# Substitutions in a nanobody modelled against a Neisseria Arm domain

The target was an Arm DNA-binding domain-containing protein from Neisseria.

Target sequence: MKLNDRQIKNAKPAEKPFKLNDGKGLYLYINTSVGKLWRFDFSHNGKRKTLSIGKYPTVSLAEARQTAENARRLLASGQDPNRKSVNGKPLSVIPFGTLPPSGINTVKQD

Starting nanobody, numbered sequentially along the chain: QVQLQESGGGLVQAGGSLRLSCAASGSDFSDAEMGWYRQAPGKQREFVAISHLGELSYAGSVKGRFTISRDNAKNTVYLQMNSLEPEDTAVYYCNVEEFFEQYWGQGTQVTVSA

Predicted starting complex, target first:
Amino acid sequence: MKLNDRQIKNAKPAEKPFKLNDGKGLYLYINTSVGKLWRFDFSHNGKRKTLSIGKYPTVSLAEARQTAENARRLLASGQDPNRKSVNGKPLSVIPFGTLPPSGINTVKQD
Amino acid sequence: QVQLQESGGGLVQAGGSLRLSCAASGSDFSDAEMGWYRQAPGKQREFVAISHLGELSYAGSVKGRFTISRDNAKNTVYLQMNSLEPEDTAVYYCNVEEFFEQYWGQGTQVTVSA
């Protein structure tokens, strides 16, 4: 089920942290304070991992979806979307046209 | 094949301290949500503390007294419980959640006497 901006804006802290699922591994993590944190769950080389995308509203729903899509494309090419570039940023946040071409045809989805 | 083993429970006087440990096996849970819940007799299981990717969360009743920490190299989560009160008496359960799948330990008893 996909989220909309109304659900995200209206989400309030609860006694326990909880997750609002956007699908395909992307979710919003609502902590017990006021934090709304975009996370992306994925598998790479048989290991389960999570990409920290950033905080809502600094990172919008549209931006979080784009980062998740970039991560899925990297996974399809056999790359770890959480692997850091020379600048310390995950590969998934680097503009796609600057990433190395992939020869790997393995696809991993959650 | 995922297994969670709690330890460190016991009997302690009010005002005392205990440290719980939960060792996970069967997968690397470094990126997973790991935490502690508790269940007193006749009550529903309630949230105590959760750690996920550097975010820490506590139930209001334990803030300032309990501290969650983890050692990802040992695949282990800890709960340091200070200033214990009789109301903290419960079975404490380790929980791990990843990919919206949850795993539970069998629990460790904590008893706080007046």
């Amino acid at each position: 089920m996909k989220l909309n901006d109304r659900q995200i804006k209206n989400a309030k802290p609860a006694e326990k942290p909880f997750k609002l699922n956007d699908g395909k591994g992307l979710y919003l993590y609502i902590n017990t304070s006021v934090g709304k944190l975009w996370r992306f769950d994925f598998s790479h080389n048989g290991k389960r991992k999570t990409l920290s995308i950033g905080k809502y509203p600094t990172v919008s729903l549209a931006e979080a979806r784009q980062t998740a899509e970039n991560a899925r494309r990297l996974l399809a090419s056999g790359q770890d979307p959480n692997r850091k570039s020379v600048n310390g940023k995950p590969l998934s946040v680097i503009p796609f046209g600057t990433l190395p071409p992939s020869g790997i045809n393995t696809v991993k989805q959650d | 094949q995922v297994q969670l083993q709690e330890s460190g429970g016991g009997l302690v006087q009010a005002g005392g301290s205990l440290r719980l440990s939960c060792a996970a096996s069967g997968s690397d849970f470094s990126d997973a949500e790991m935490g502690w819940y508790r269940q007193a007799p006749g009550k529903q299981r309630e949230f105590v503390a959760i750690s996920h990717l550097g975010e820490l969360s506590y139930a209001g009743s334990v803030k300032g007294r309990f501290t969650i920490s983890r050692d990802n190299a040992k695949n282990t989560v800890y709960l340091q419980m200070n200033s214990l009160e009789p109301e903290d008496t419960a079975v404490y359960y380790c929980n791990v959640e990843e990919f919206f799948e949850q795993y539970w330990g069998q629990g460790t008893q904590v008893t706080v006497s007046a």

All structures and binding outcomes described here were predicted by computation, and none was measured experimentally.

## 1. Phe100→Trp

With Phe100→Trp in place, the target was predicted to be engaged better than by the starting design. Both rings at this CDR3 position lay against target Lys19, Asn21 and Tyr27, and the larger indole plausibly covered them more fully. Although the binder's His52 stopped packing against target Arg39, this candidate became the running best.

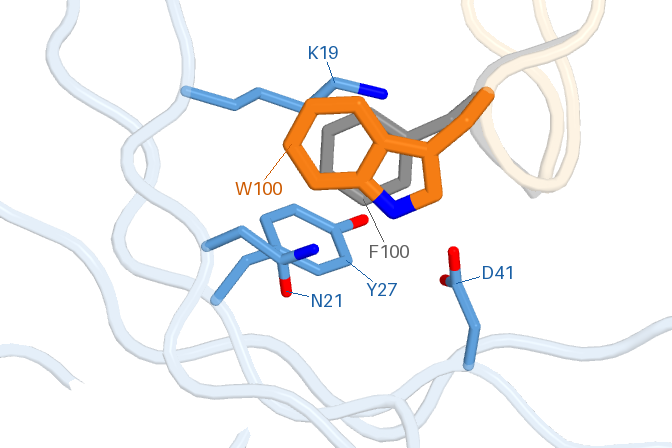
Phe100→Trp beside target Lys19, Asn21, Tyr27 and Asp41, with the old side chain gray, the new one orange and target residues blue. Here and below, any dashes link polar atoms that lie close in one sampled model; the text goes by what most predictions agree on, which may be fewer bonds.

## 2. His52→Met

There was reason to expect that His52→Met would strengthen binding. In CDR2, histidine had rested against target Tyr29 and hydrogen-bonded to target Arg39, whereas methionine kept only the tyrosine contact. A flexible, nonpolar chain may have fitted the ring well enough to outweigh the lost bond. Met52 joined Trp100 in the running best.

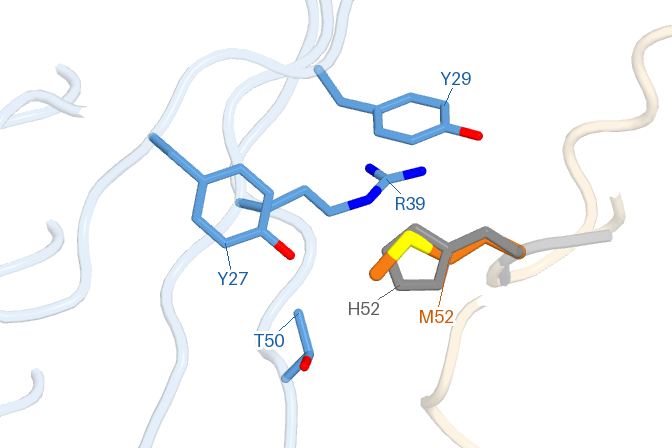
His52→Met with target Tyr27, Tyr29, Arg39 and Thr50.

## 3. Glu97→Asp

The predicted effect of Glu97→Asp on binding, judged against the running best, was neutral. Either acid formed a salt bridge from CDR3 to target Lys19, suggesting that charge mattered more than exact length. Added contacts from the binder's Glu33 and Glu98 brought no net benefit, and Glu97 was retained.

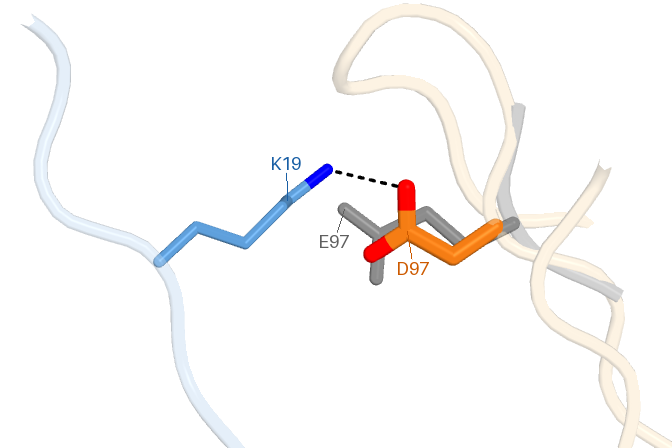
Glu97→Asp with target Lys19.

## 4. Asp31→Glu

With Asp31→Glu, modelled engagement was far worse than for the running best. This CDR1 aspartate had nestled against target Lys49 and Thr50 and hydrogen-bonded to the threonine's backbone. Glutamate preserved the bond and the lysine contact but lost the packing with Thr50, perhaps because its longer chain fitted poorly. Asp31 was kept.

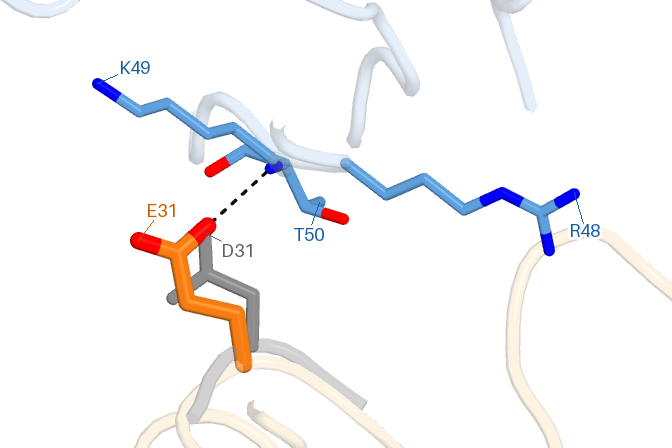
Asp31→Glu with target Arg48, Lys49 and Thr50.

## 5. Leu53→Trp

Leu53→Trp was expected to make binding much weaker. The CDR2 leucine had sat against target Arg39 and Thr50, but tryptophan only grazed target Arg39 and Ser52. The rigid indole was probably too bulky to settle there, and new hydrogen bonds elsewhere did not compensate. The substitution was discarded.

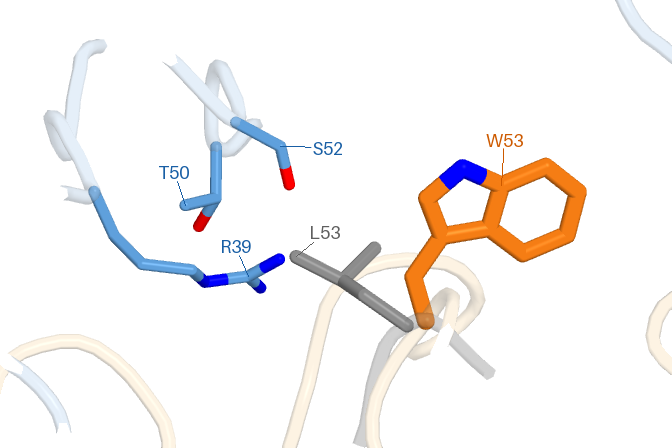
Leu53→Trp with target Arg39, Thr50 and Ser52.

## 6. Ser57→Arg

The computed effect of Ser57→Arg was a large reduction in binding. Serine in CDR2 had fitted against the target loop residues Pro17 and Thr32. The arginine candidate could not be placed reliably, so crowding by the long side chain remained a conjecture. Ser57 stayed.

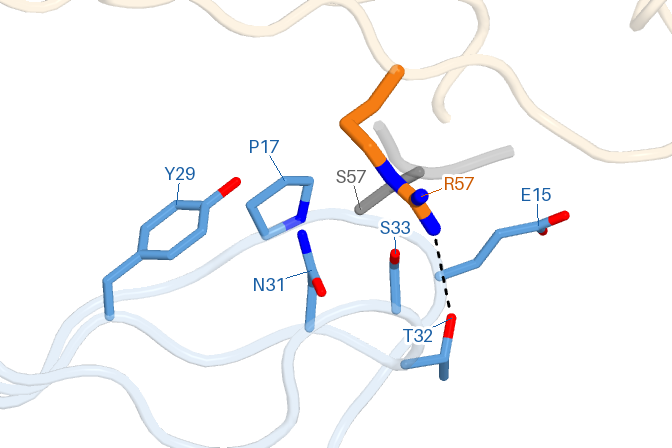
Ser57→Arg with target Glu15, Pro17, Tyr29 and Asn31 to Ser33.

## 7. Glu55→Lys

Carrying Glu55→Lys, the nanobody was predicted to engage the target far less well than the running best. The CDR2 glutamate had hydrogen-bonded to target Asn31 and leaned on Leu37; lysine instead met target Val34. The binder's Leu53 also lost its hold on target Arg39 and Thr50. A positive side chain unable to accept a hydrogen bond may have displaced the loop, and it was not retained.

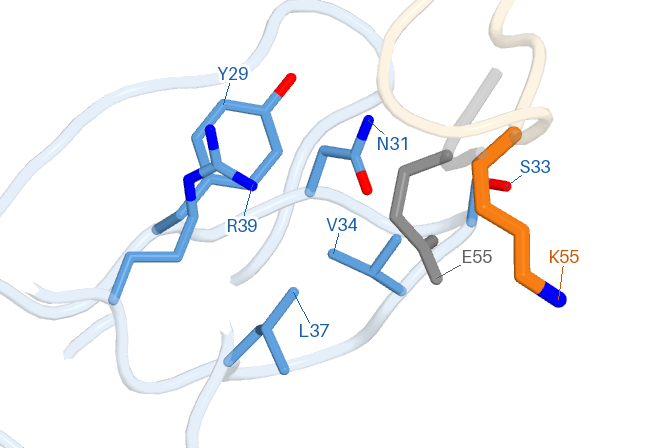
Glu55→Lys with target Asn31, Val34, Leu37 and Arg39.

## 8. Asp31→Val/Tyr58→His/Phe99→Tyr

Much weaker binding was expected from Asp31→Val/Tyr58→His/Phe99→Tyr. Val31 touched target Arg48 and Lys49 but lacked the backbone bond to Thr50. Position 58 in CDR2 remained peripheral, brushing target Glu15 instead of Thr32. In CDR3, Tyr99 kept target Arg48 and hydrogen-bonded to Ser43, but gave up phenylalanine's contacts with target Asp41 and Phe42. The loss could not be assigned to any one substitution, and all were dropped.

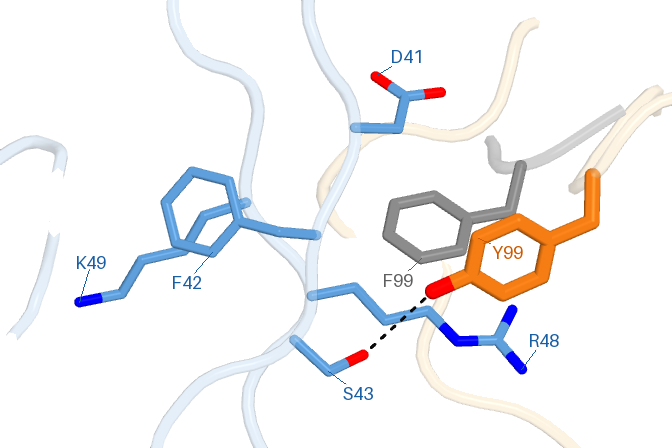
Phe99→Tyr with target Asp41, Phe42, Ser43, Arg48 and Lys49.

## 9. Glu101→Tyr

Judged against the running best, Glu101→Tyr reduced predicted binding. The CDR3 salt bridge to target Arg48 gave way to a hydrogen bond and packing with the same residue. Meanwhile, the binder's Trp100 lost contact with target Lys19, Asn21 and Tyr27, so the cost may have extended to its neighbour's fit. Glu101 remained, despite a new bridge from the binder's Glu98 to Arg48.

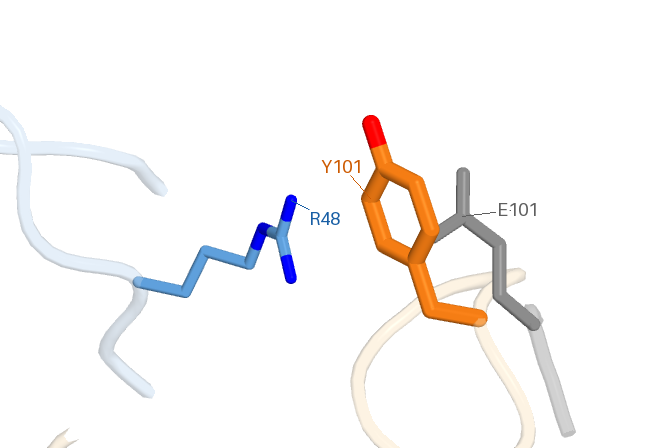
Glu101→Tyr with target Arg48.

## 10. Glu97→Trp

With Glu97→Trp in place, predicted engagement fell far below that of the running best, and the candidate was set aside. No dependable binding arrangement emerged. Tryptophan could not replace the salt bridge to target Lys19, which, given the tolerance of aspartate, suggested a preference for an acid, although bulk may also have contributed.

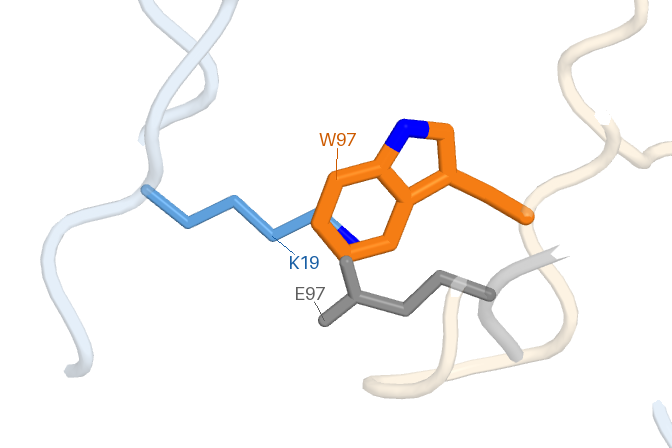
Glu97→Trp with target Lys19.

## 11. Phe99→Ile

There was reason to expect much weaker binding with Phe99→Ile. Phenylalanine had spanned target Asp41, Phe42 and Arg48, while the isoleucine complex was too uncertain to interpret. Hydrophobicity alone seemed insufficient, possibly because the site suited a flat ring. Phe99 was preserved.

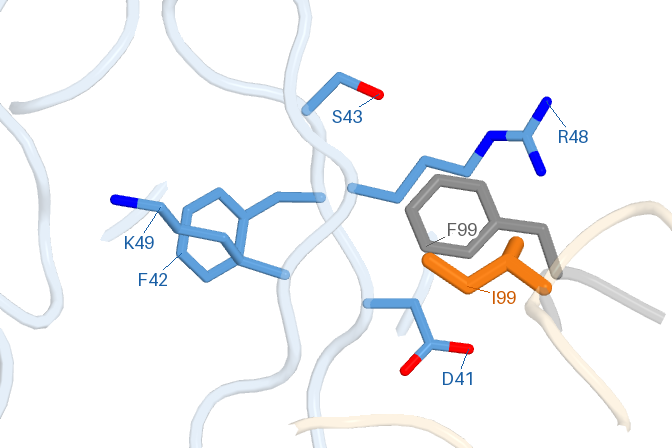
Phe99→Ile with target Asp41, Phe42, Ser43, Arg48 and Lys49.

## 12. Ile50→Leu/Met52→Val/Phe99→Asp

The modelled effect of Ile50→Leu/Met52→Val/Phe99→Asp was a large reduction in binding. In CDR2, Leu50 and Val52 maintained the contacts with target Pro17 and Tyr29, respectively. Asp99 formed a salt bridge with target Arg48 but left Asp41 and Phe42, and the binder's Glu33 and Glu55 lost their hydrogen bonds. The result was consistent with a preference for Phe99 without isolating it, and nothing was carried forward.

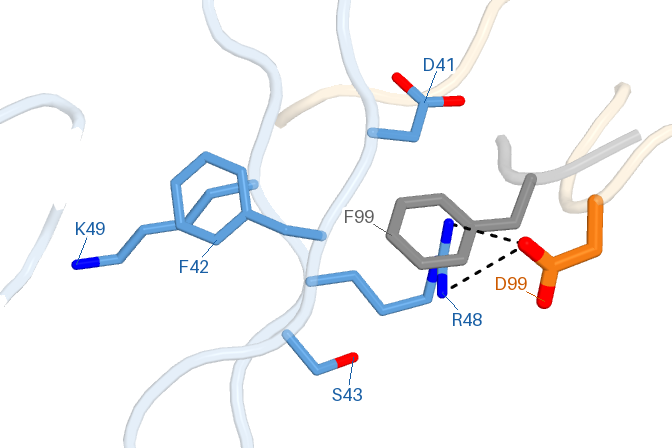
Phe99→Asp with target Asp41, Phe42, Ser43, Arg48 and Lys49.

## 13. Ser57→Thr

With Ser57→Thr, the target was predicted to be engaged worse than by the running best. Both residues touched target Pro17 and Thr32, so the contacts did not explain the difference. Together with the larger loss for arginine, it hinted at limited room, and serine was again retained.

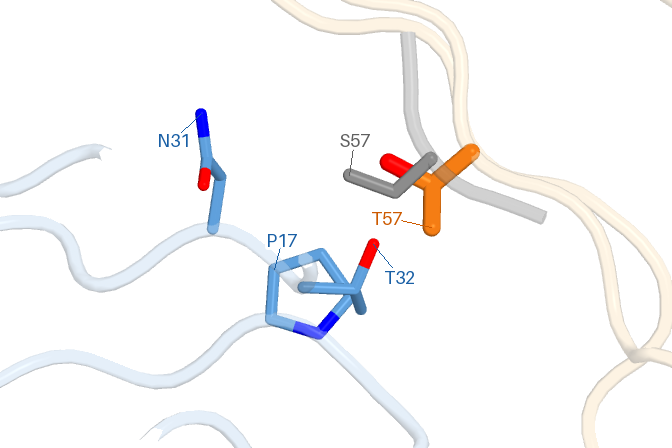
Ser57→Thr with target Pro17, Asn31 and Thr32.

## 14. Ile50→Val/Leu56→Ile/Glu98→Trp

Ile50→Val/Leu56→Ile/Glu98→Trp was expected to strengthen binding. Val50 still met target Pro17, and position 56 in CDR2 made no consistent contact before or after. In CDR3, Glu98 had lain against target Arg48, whereas Trp98 also covered Lys49 and hydrogen-bonded to Thr50, chemistry that suits an indole beside long basic side chains. The binder's Tyr37 and Ser57 gained hydrogen bonds to target Lys16 and Thr32, respectively, while its Asp31 lost target Lys49. No substitution was tested alone, so credit belonged to the set, which entered the running best.

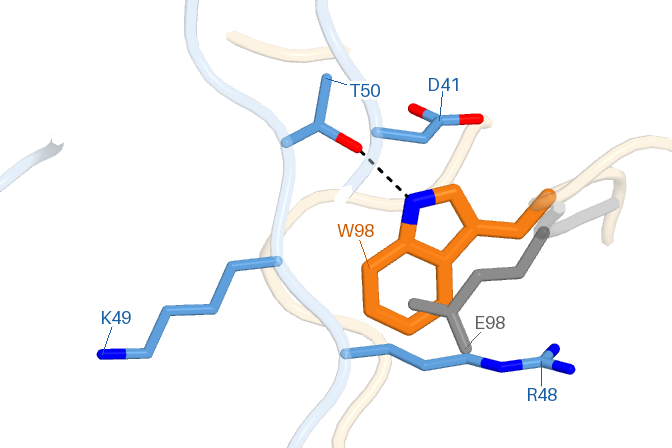
Glu98→Trp with target Asp41, Arg48, Lys49 and Thr50.

## 15. Glu33→Ser

Relative to the running best, Glu33→Ser greatly reduced computed binding. The CDR1 glutamate had both hydrogen-bonded to and lain against target Tyr29, which serine was apparently too short to reach. The binder's Tyr37, Glu55 and Ser57 also lost contacts, suggesting that Glu33 helped position the wider interface. It was left in place.

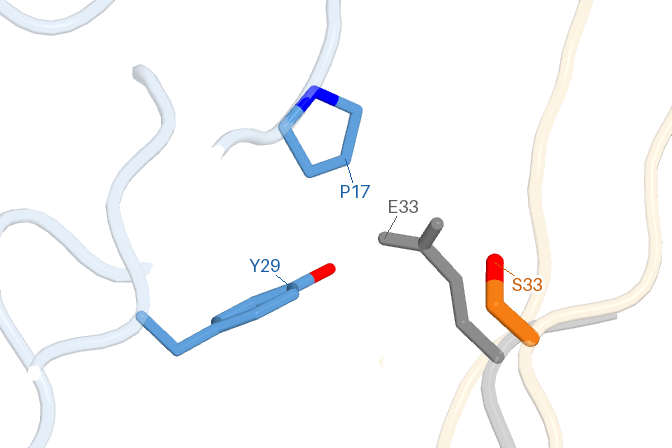
Glu33→Ser with target Pro17 and Tyr29.

## 16. Glu55→Asn

With Glu55→Asn in place, predicted engagement was about as good as for the running best. Asparagine kept the hydrogen bond to target Asn31 and the contact with Leu37, and also packed against Asn31. Read alongside the lysine result, this implied that a hydrogen-bond acceptor mattered more than negative charge. Glu55 was retained.

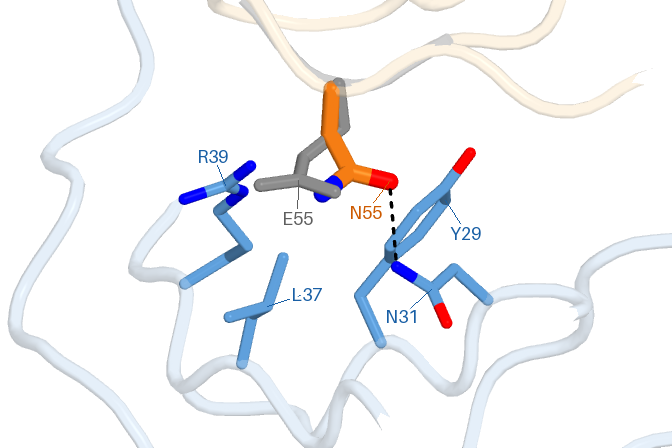
Glu55→Asn with target Tyr29, Asn31, Leu37 and Arg39.

## The resulting design and the target's preferences

The best design overall was candidate 14, which differed from the start by Ile50→Val/His52→Met/Leu56→Ile/Glu98→Trp/Phe100→Trp. It was predicted to bind far better than the starting nanobody, with a confidently modelled interface.

Final sequence: QVQLQESGGGLVQAGGSLRLSCAASGSDFSDAEMGWYRQAPGKQREFVAVSMLGEISYAGSVKGRFTISRDNAKNTVYLQMNSLEPEDTAVYYCNVEWFWEQYWGQGTQVTVSA

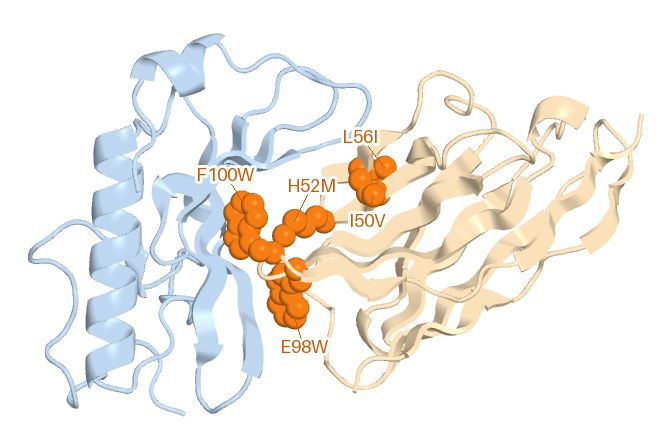
The final complex, with the target pale blue, the binder pale orange and side chains that differ from the start as orange spheres.

The predictions favored an aromatic CDR3 core flanked by acids. Binder Phe99 lay against target Asp41, Phe42 and Arg48, and Trp100 against target Lys19, Asn21 and Tyr27; Trp98 was supported only in combination. Either acid served at binder position 97, opposite target Lys19, and glutamate was preferred at 101, opposite target Arg48.

Elsewhere on the binder, they favored Asp31 at the target's Thr50 backbone, Glu33 and Met52 at target Tyr29, and Leu53 against target Arg39 and Thr50. Position 55 suited an acceptor for target Asn31, and position 57 a small serine. Val50 and the untested framework residues Tyr37 and Phe47 met the target loop from Glu15 to Pro17.

The changes to avoid, on these predictions, were lengthening Asp31, shortening Glu33, enlarging Leu53 or Ser57, placing lysine at 55, replacing Phe99, and exchanging the acids at 97 or 101 for aromatic rings.